Biochemist: The binder covers a mostly helical surface, rich in glutamates around a small hydrophobic patch, on a TfoX C-terminal domain-containing protein from a Bacteroidales bacterium.

The target sequence is: MEDDLTEVLNIGKETARKLNEVGIDSFETLVHLGTEQVFKKLKSKDPNTCINLLYSVEGAIEGIKWNQISKERKLELTEFFRNNS

The starting 72-residue minibinder is: QQQQQQQEEAEMREIARRIRRLAAFLIRKLRKLRRKRGGGGFDEEELEEFMRIIRMLLEMIEELIKLIKKLQ

Structure prediction before any mutation:
């Protein structure tokens, strides 16, 4: 189960484990929930969840490296992070 | 009002992107299985997986429809 998510770009074993701990064990579930909802689940479990994890999840869903996320989307995510820290 | 409309348009764009991503994922899985089986039917586990993904897509499409109605 954990290893399925490790095949997704931007998701290593540690991130996959954290996702599994909040009930996210597949790529389709990750995409279905979307970045913001996934981050909320992760933050609820670990208050130290950082913005880099938010970007990694977005990149995984989009199928691109996290540093290729559009400026517009990064601004949306940054604002979301500030409102949910 | 204008800010709320922009926020709803961003939500529409985001969910439409996720619909596209999940649909592409489903199509890729279908292509893989056809290559392996030569066009045979799906076993029970494969069928349930496809049905789960389809239900997820339907849920997101329903949400997109709700957002479109808000902009009318």
């Amino acid at each position: 189960m954990e290893d399925d998510l490790t095949e997704v770009l931007n998701i290593g074993k540690e991130t996959a484990r954290k996702l599994n701990e909040v009930g996210i064990d597949s790529f389709e579930t990750l995409v279905h929930l979307g970045t913001e909802q996934v981050f909320k689940k992760l933050k609820s479990k670990d208050p130290n969840t950082c913005i880099n994890l938010l970007y990694s999840v977005e990149g995984a869903i989009e199928g691109i490296k996290w540093n290729q996320i559009s400026k517009e989307r990064k601004l949306e995510l940054t604002e979301f992070f500030r409102n949910n820290s | 009002q204008q800010q709320q409309q922009q926020q709803e348009e961003a939500e529409m764009r985001e969910i439409a992107r996720r619909i596209r991503r999940l649909a592409a994922f489903l199509i890729r899985k279908l292509r893989k299985l056809r290559r392996k089986r030569g066009g045979g039917g799906f076993d029970e586990e494969e069928l349930e997986e496809f049905m789960r993904i389809i239900r997820m897509l339907l849920e997101m499409i329903e949400e997109l429809i709700k957002l479109i109605k808000k902009l009318q």

Structural biologist: All structures and outcomes here are computed predictions, and real binding may differ. Each mutant of the binder is compared with the parent, the best design so far.

Biochemist: Take R13P+R17H+M56Q. R13 forms salt bridges with target E72 and E76, R17 with E58 and E62, and M56 rests against target E28, T29 and H32. A help, a hindrance or neither?

Structural biologist: A large predicted hindrance, with no reliable placement of the binder. Both arginines' salt bridges are probably lost, and proline may distort helix 1.

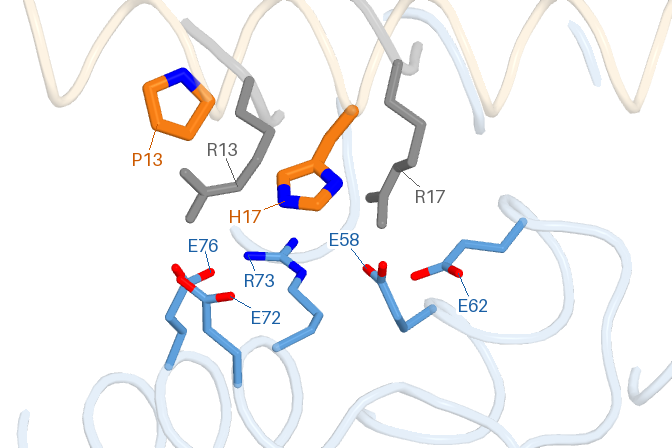
R17H and R13P are shown near target E58, E62, E72 and E76, with old side chains gray, new ones orange and target residues blue. Throughout, dashed lines are the polar contacts of just the one model drawn; the text counts only contacts that most of the models share.

Biochemist: In E14D+R17Y+M60N, R17 changes alongside E14, which pairs with target R73, and M60, which lies against target H32. Is this a worse binder than the parent?

Structural biologist: Yes, it is predicted to bind far worse. Its contacts are uncertain, but tyrosine cannot replace arginine's charge, which may contribute.

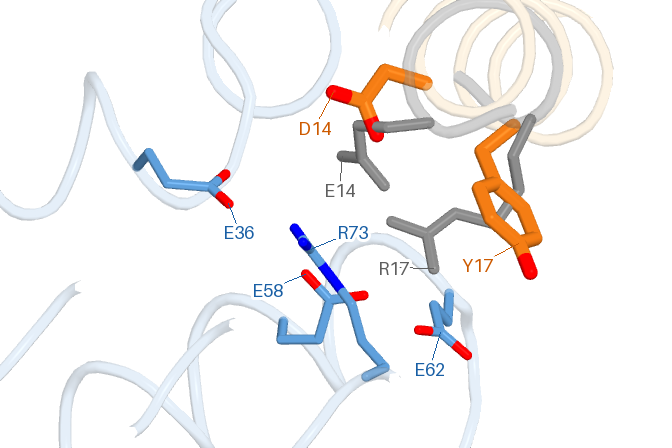
R17Y and E14D are shown with target E36, E58, E62 and R73.

Biochemist: R21 lies across target F27, V31, I61 and E62 and hydrogen-bonds to the I61 backbone. Binder I53 touches target E28. Would binding suffer with R21M+I53Y?

Structural biologist: Yes, predicted binding suffers badly, and no clear bound arrangement emerges. Tyrosine might crowd target E28, though either mutation could be responsible.

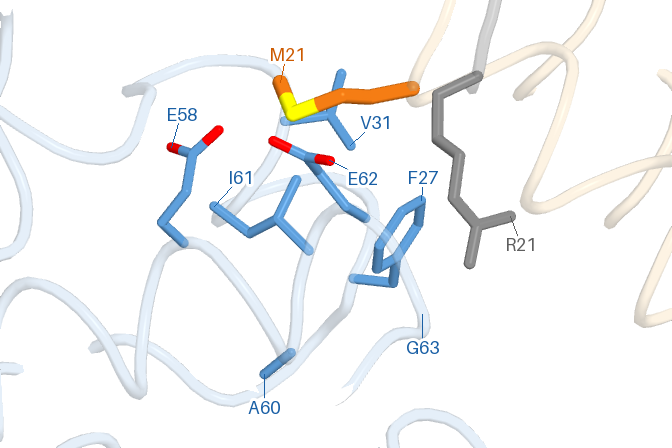
R21M is shown among target F27, V31, I61 and E62.

Biochemist: E14Q+R21E+F25M changes the partner of target R73, that same R21, and the ring resting on target F27 and E28. Keep it or drop it?

Structural biologist: Drop it; modelled binding falls steeply, without a dependable pose. A new negative charge near target E62 is a plausible cause.

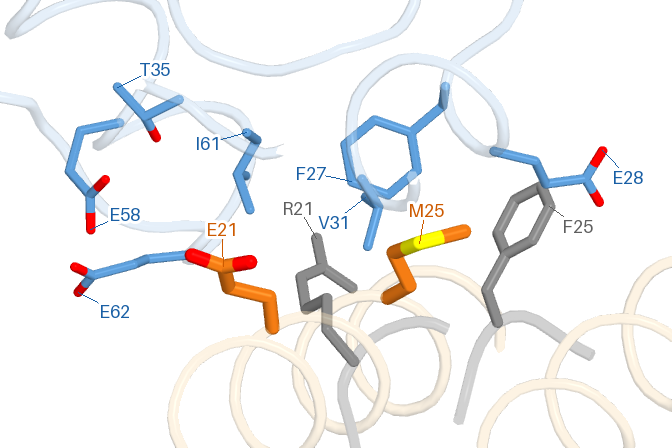
R21E and F25M appear beside target F27, E28, V31 and E62.

Biochemist: I'm considering ordering L22R+F25L. Both original residues contact target E28, and F25 also meets target F27. Better or worse?

Structural biologist: Much worse, by prediction, with no trustworthy contacts. Arginine might seem suited to target E28, but this stretch of helix 1 may depend on its existing nonpolar packing.

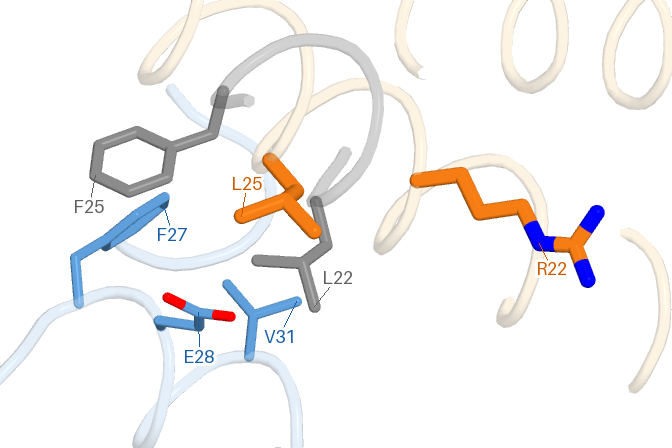
F25L and L22R are drawn with target F27, E28 and V31.

Biochemist: What's your verdict on R18Y+R21G? R18 hydrogen-bonds to the target backbone at V31 and H32 and touches G34, while binder R21 covers the hydrophobic patch.

Structural biologist: A major hindrance in the model, which cannot place the binder firmly. Tyrosine probably cannot reproduce those hydrogen bonds, and glycine offers no side chain for packing.

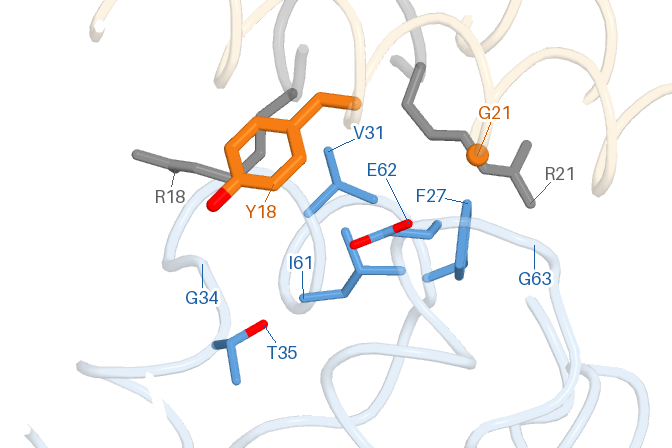
R18Y and R21G are shown with target F27, V31, G34 and I61.

Biochemist: M60F alone replaces a helix 2 methionine lying against target H32. Does it bind worse than the parent?

Structural biologist: Yes, far worse in the prediction, with no settled pose. A rigid ring may not fit where flexible methionine does.

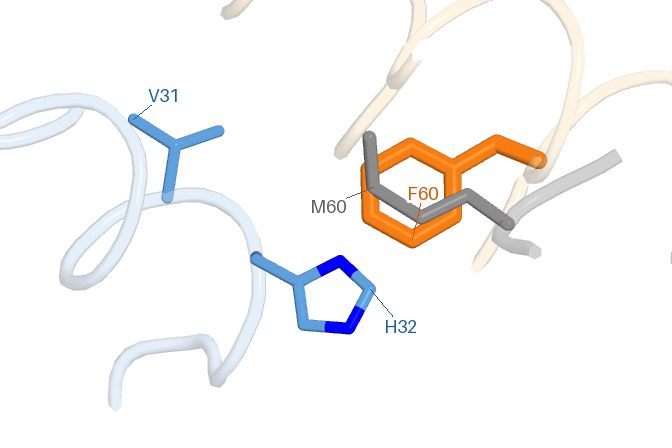
M60F appears beside target V31 and H32.

Biochemist: Would binding suffer with R17L+I53M? R17 bridges target E58 and E62, and I53 leans on target E28.

Structural biologist: Yes, a severe loss is expected. The new interface is unresolved, but I suspect leucine leaves those first two glutamates without their positive partner.

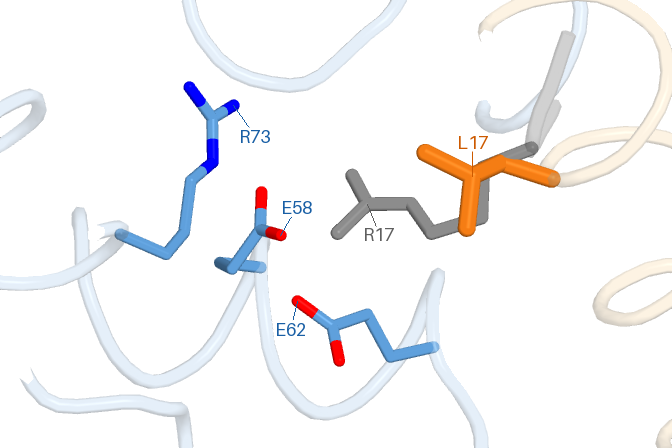
R17L is drawn with target E58, E62 and R73.

Biochemist: R17M+R21Y+E49D replaces both arginines touching target E62 and shortens an acid near target E28. Would you keep it?

Structural biologist: Drop it; computed binding is far poorer and the placement unreliable. Removing two positive charges opposite an acidic surface may be costly, and aspartate remains negative.

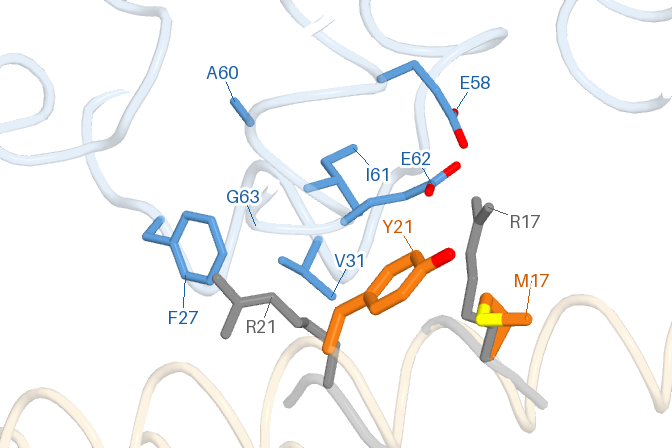
R21Y and R17M appear among target F27, V31, E58 and E62.

Biochemist: Should I order R52Y+I53L+E59D? On helix 2, R52 forms a salt bridge with target E28, I53 touches it, and E59 hydrogen-bonds to target H32.

Structural biologist: No, predicted binding drops sharply, leaving no credible pose. Losing the salt bridge could matter, though the three effects cannot be separated.

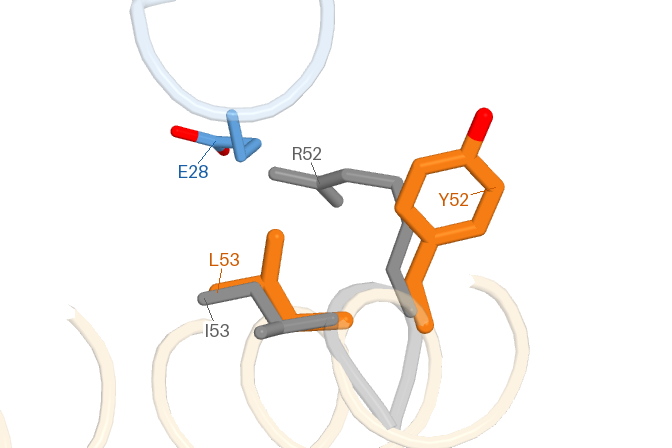
R52Y and I53L are laid onto the parent's pose beside target E28.

Biochemist: R21S+M56F+E59L alters the arginine over the hydrophobic patch and two residues contacting target H32. Help or hindrance?

Structural biologist: A large hindrance, computationally, with the binder's position left uncertain. Serine may be too small for the patch, and leucine cannot supply glutamate's hydrogen bond.

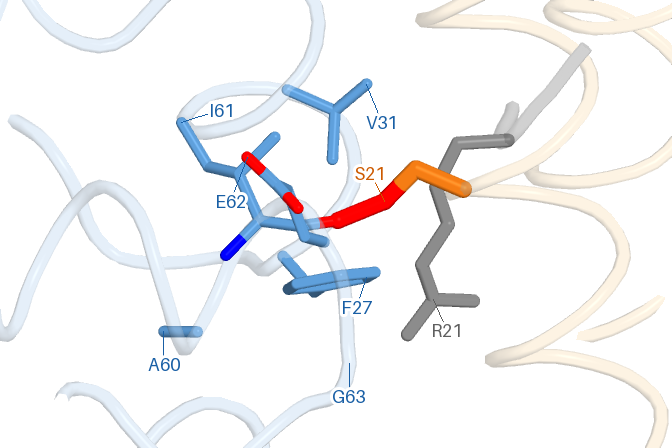
R21S is shown with target F27, V31, I61 and E62.

Biochemist: R21I alone replaces the arginine that spans target F27, V31, I61 and E62 and bonds to the I61 backbone. Is the binder worse for it?

Structural biologist: No, it is predicted to bind better, and becomes the parent. I21 keeps the contacts with target F27, V31 and I61, giving up E62 and the hydrogen bond. Elsewhere, binder R13 loses its bridge to target E72, and binder E14 is no longer close to target E58. A compact, branched hydrocarbon probably suits this patch well enough to outweigh the lost polar contacts.

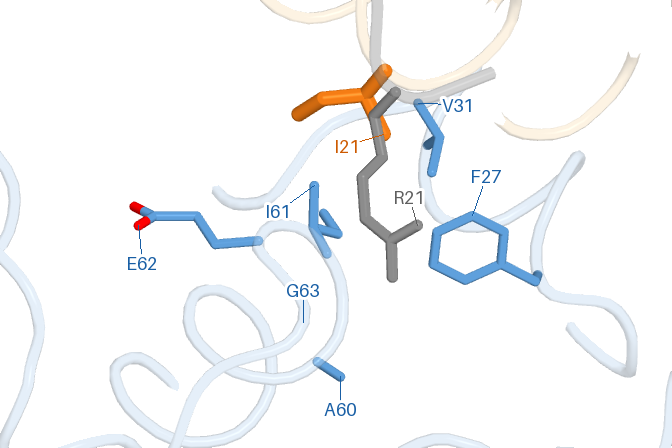
R21I is drawn among target F27, V31, I61 and E62.

Biochemist: If M60H replaced the methionine against target H32 in this parent, would binding suffer?

Structural biologist: Yes, heavily, according to the model, which finds no convincing pose. Histidine, like phenylalanine, puts a ring here, so shape may be the problem.

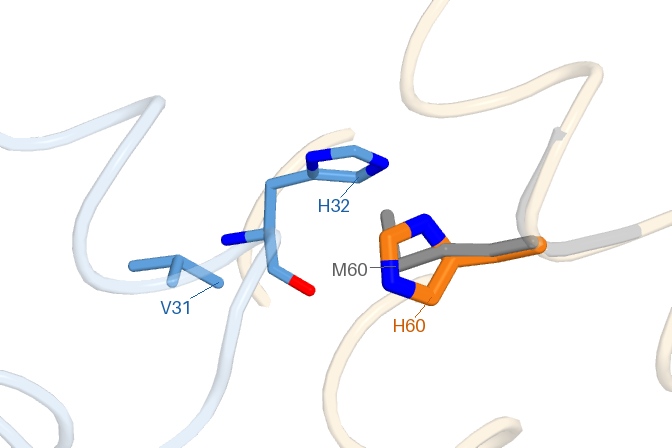
M60H is overlaid on the parent's pose near target V31 and H32.

Biochemist: Consider E14D+E49L+M60L. E14 pairs with target R73 near E36, E49 sits near the target acids E2, D3 and E28, and M60 meets target H32. Keep or drop?

Structural biologist: Keep it; predicted binding improves, and all three carry forward. D14 retains the same neighbours, L49 only grazes target E28, and L60 rests on target H32. Binder R13 regains its bridge to target E72, and binder R17 gains packing against target E62. Relieving repulsion at position 49 is a plausible explanation, but no mutant isolates it.

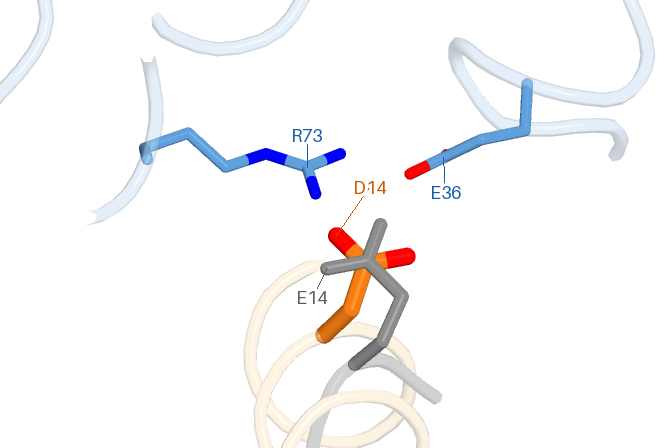
E14D appears with target E36 and R73.

Biochemist: Before I order R18Q+L22F, is it better or worse? R18 bonds to the target backbone at V31 and H32, and L22 now contacts target E28 and V31.

Structural biologist: Far worse in the prediction, with no reliable contacts to inspect. Glutamine may not reach that backbone, or phenylalanine may crowd the interface.

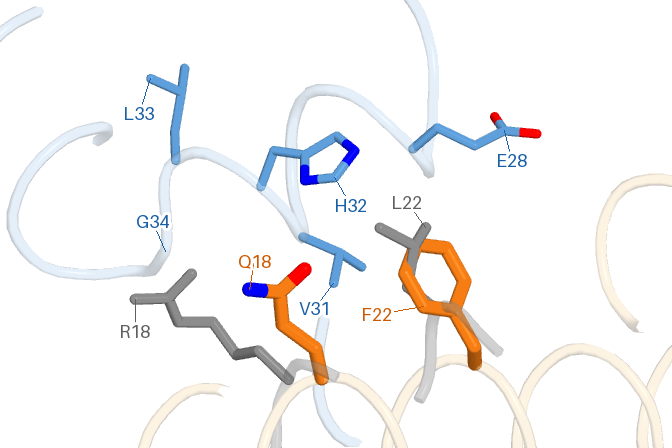
R18Q and L22F are shown with target E28, V31, H32 and G34.

Biochemist: And your verdict on R17N+R18L+L60N? R17 pairs with target E58 and E62, R18 holds the target backbone, and L60 touches target H32.

Structural biologist: A severe predicted hindrance, without a well-defined complex. Losing salt bridges and backbone hydrogen bonds together probably hurts, and asparagine may pack poorly at position 60.

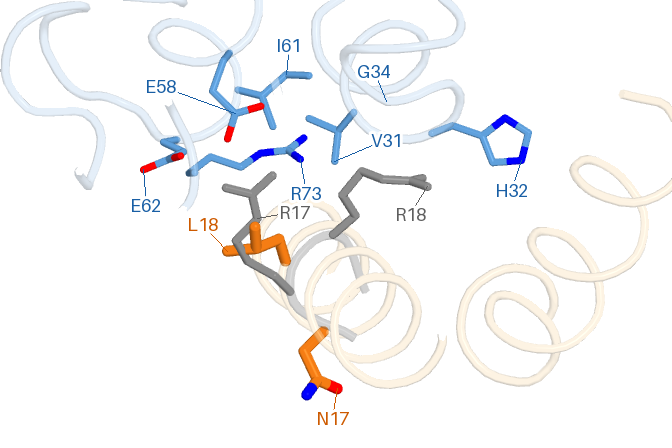
R18L and R17N are laid onto the parent's pose near target V31, H32, E58 and E62.

Biochemist: In L33A+R52K, binder L33 has no consistent target contact, while R52 pairs with target E28. Does this bind worse than the parent?

Structural biologist: No, modelled binding improves, making this the parent. K52 keeps the salt bridge and also packs against target E28, as binder L49 now does. A33 still makes no consistent contact. Lysine may fit more snugly, although an indirect effect of alanine remains possible.

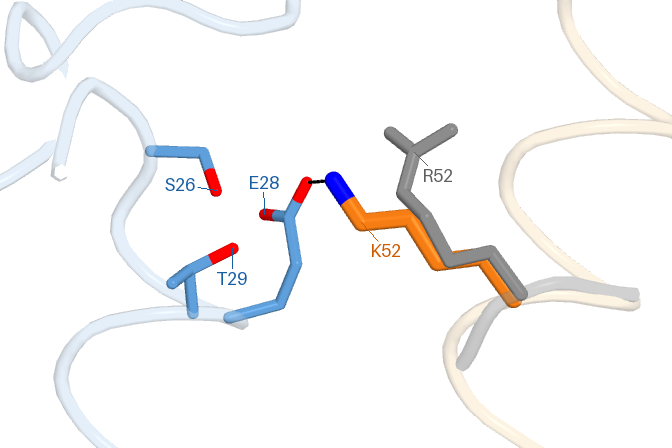
R52K is drawn with target S26, E28 and T29.

Biochemist: Would binding suffer with A24E+E59D? A24 has no lasting contact with the target, and E59 hydrogen-bonds to target H32.

Structural biologist: No, it is expected to hold about steady, so the parent stays. E24 gains no regular partner, D59 only brushes target H32, and binder L49 loses its packing on target E28. Those contacts don't explain the unchanged result, unless they contribute little.

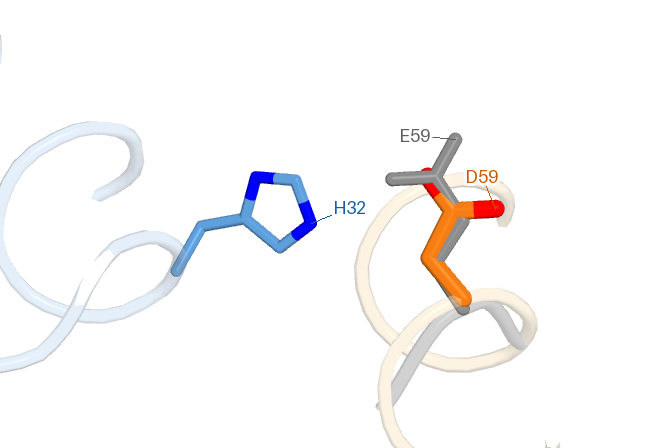
E59D appears beside target H32.

Biochemist: R18W+L49F+K52P replaces the arginine bonded to the target backbone and two residues against target E28, including its salt-bridge partner. Keep it or drop it?

Structural biologist: Drop it; predicted binding is far weaker and the pose indeterminate. Tryptophan probably sacrifices the hydrogen bonds, while proline removes a charge and may disrupt helix 2.

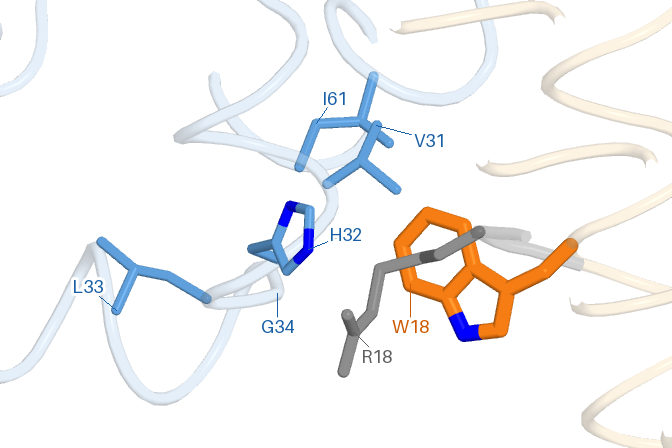
R18W is shown with target V31, H32, G34 and I61.

Biochemist: Which design comes out best overall?

Structural biologist: The one carrying E14D+R21I+L33A+E49L+R52K+M60L. It is predicted to bind far better than the start, with a confidently modelled interface.

Its sequence is: QQQQQQQEEAEMRDIARRIRILAAFLIRKLRKARRKRGGGGFDEEELELFMKIIRMLLELIEELIKLIKKLQ

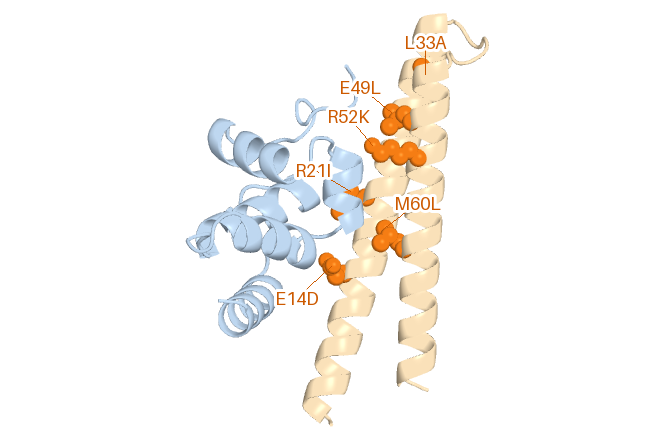
The whole final complex shows the target in pale blue and the binder in pale orange, with side chains that differ from the start as orange spheres.

Biochemist: So what does this target want from a binder?

Structural biologist: On helix 1, the predictions favor arginines at 13 and 17 for the target's glutamates, an acid at 14 for target R73, and arginine at 18 for the target backbone at V31 and H32. Isoleucine at 21, against target F27, V31 and I61, is the only gain traced to a single mutation. Binder L22 and F25 extend that nonpolar packing.

On helix 2, they favor surrounding target E28 with a positive K52 and nonpolar L49, I53 and M56. Target H32 is suited by leucine or methionine at binder position 60, while the hydrogen bond from binder E59 looks dispensable.

They argue against rings at 60. More tentatively, since these changes come in combinations, they also disfavor replacing the arginines at 13, 17 and 18, putting acids at 21 or 49, and introducing proline into either helix.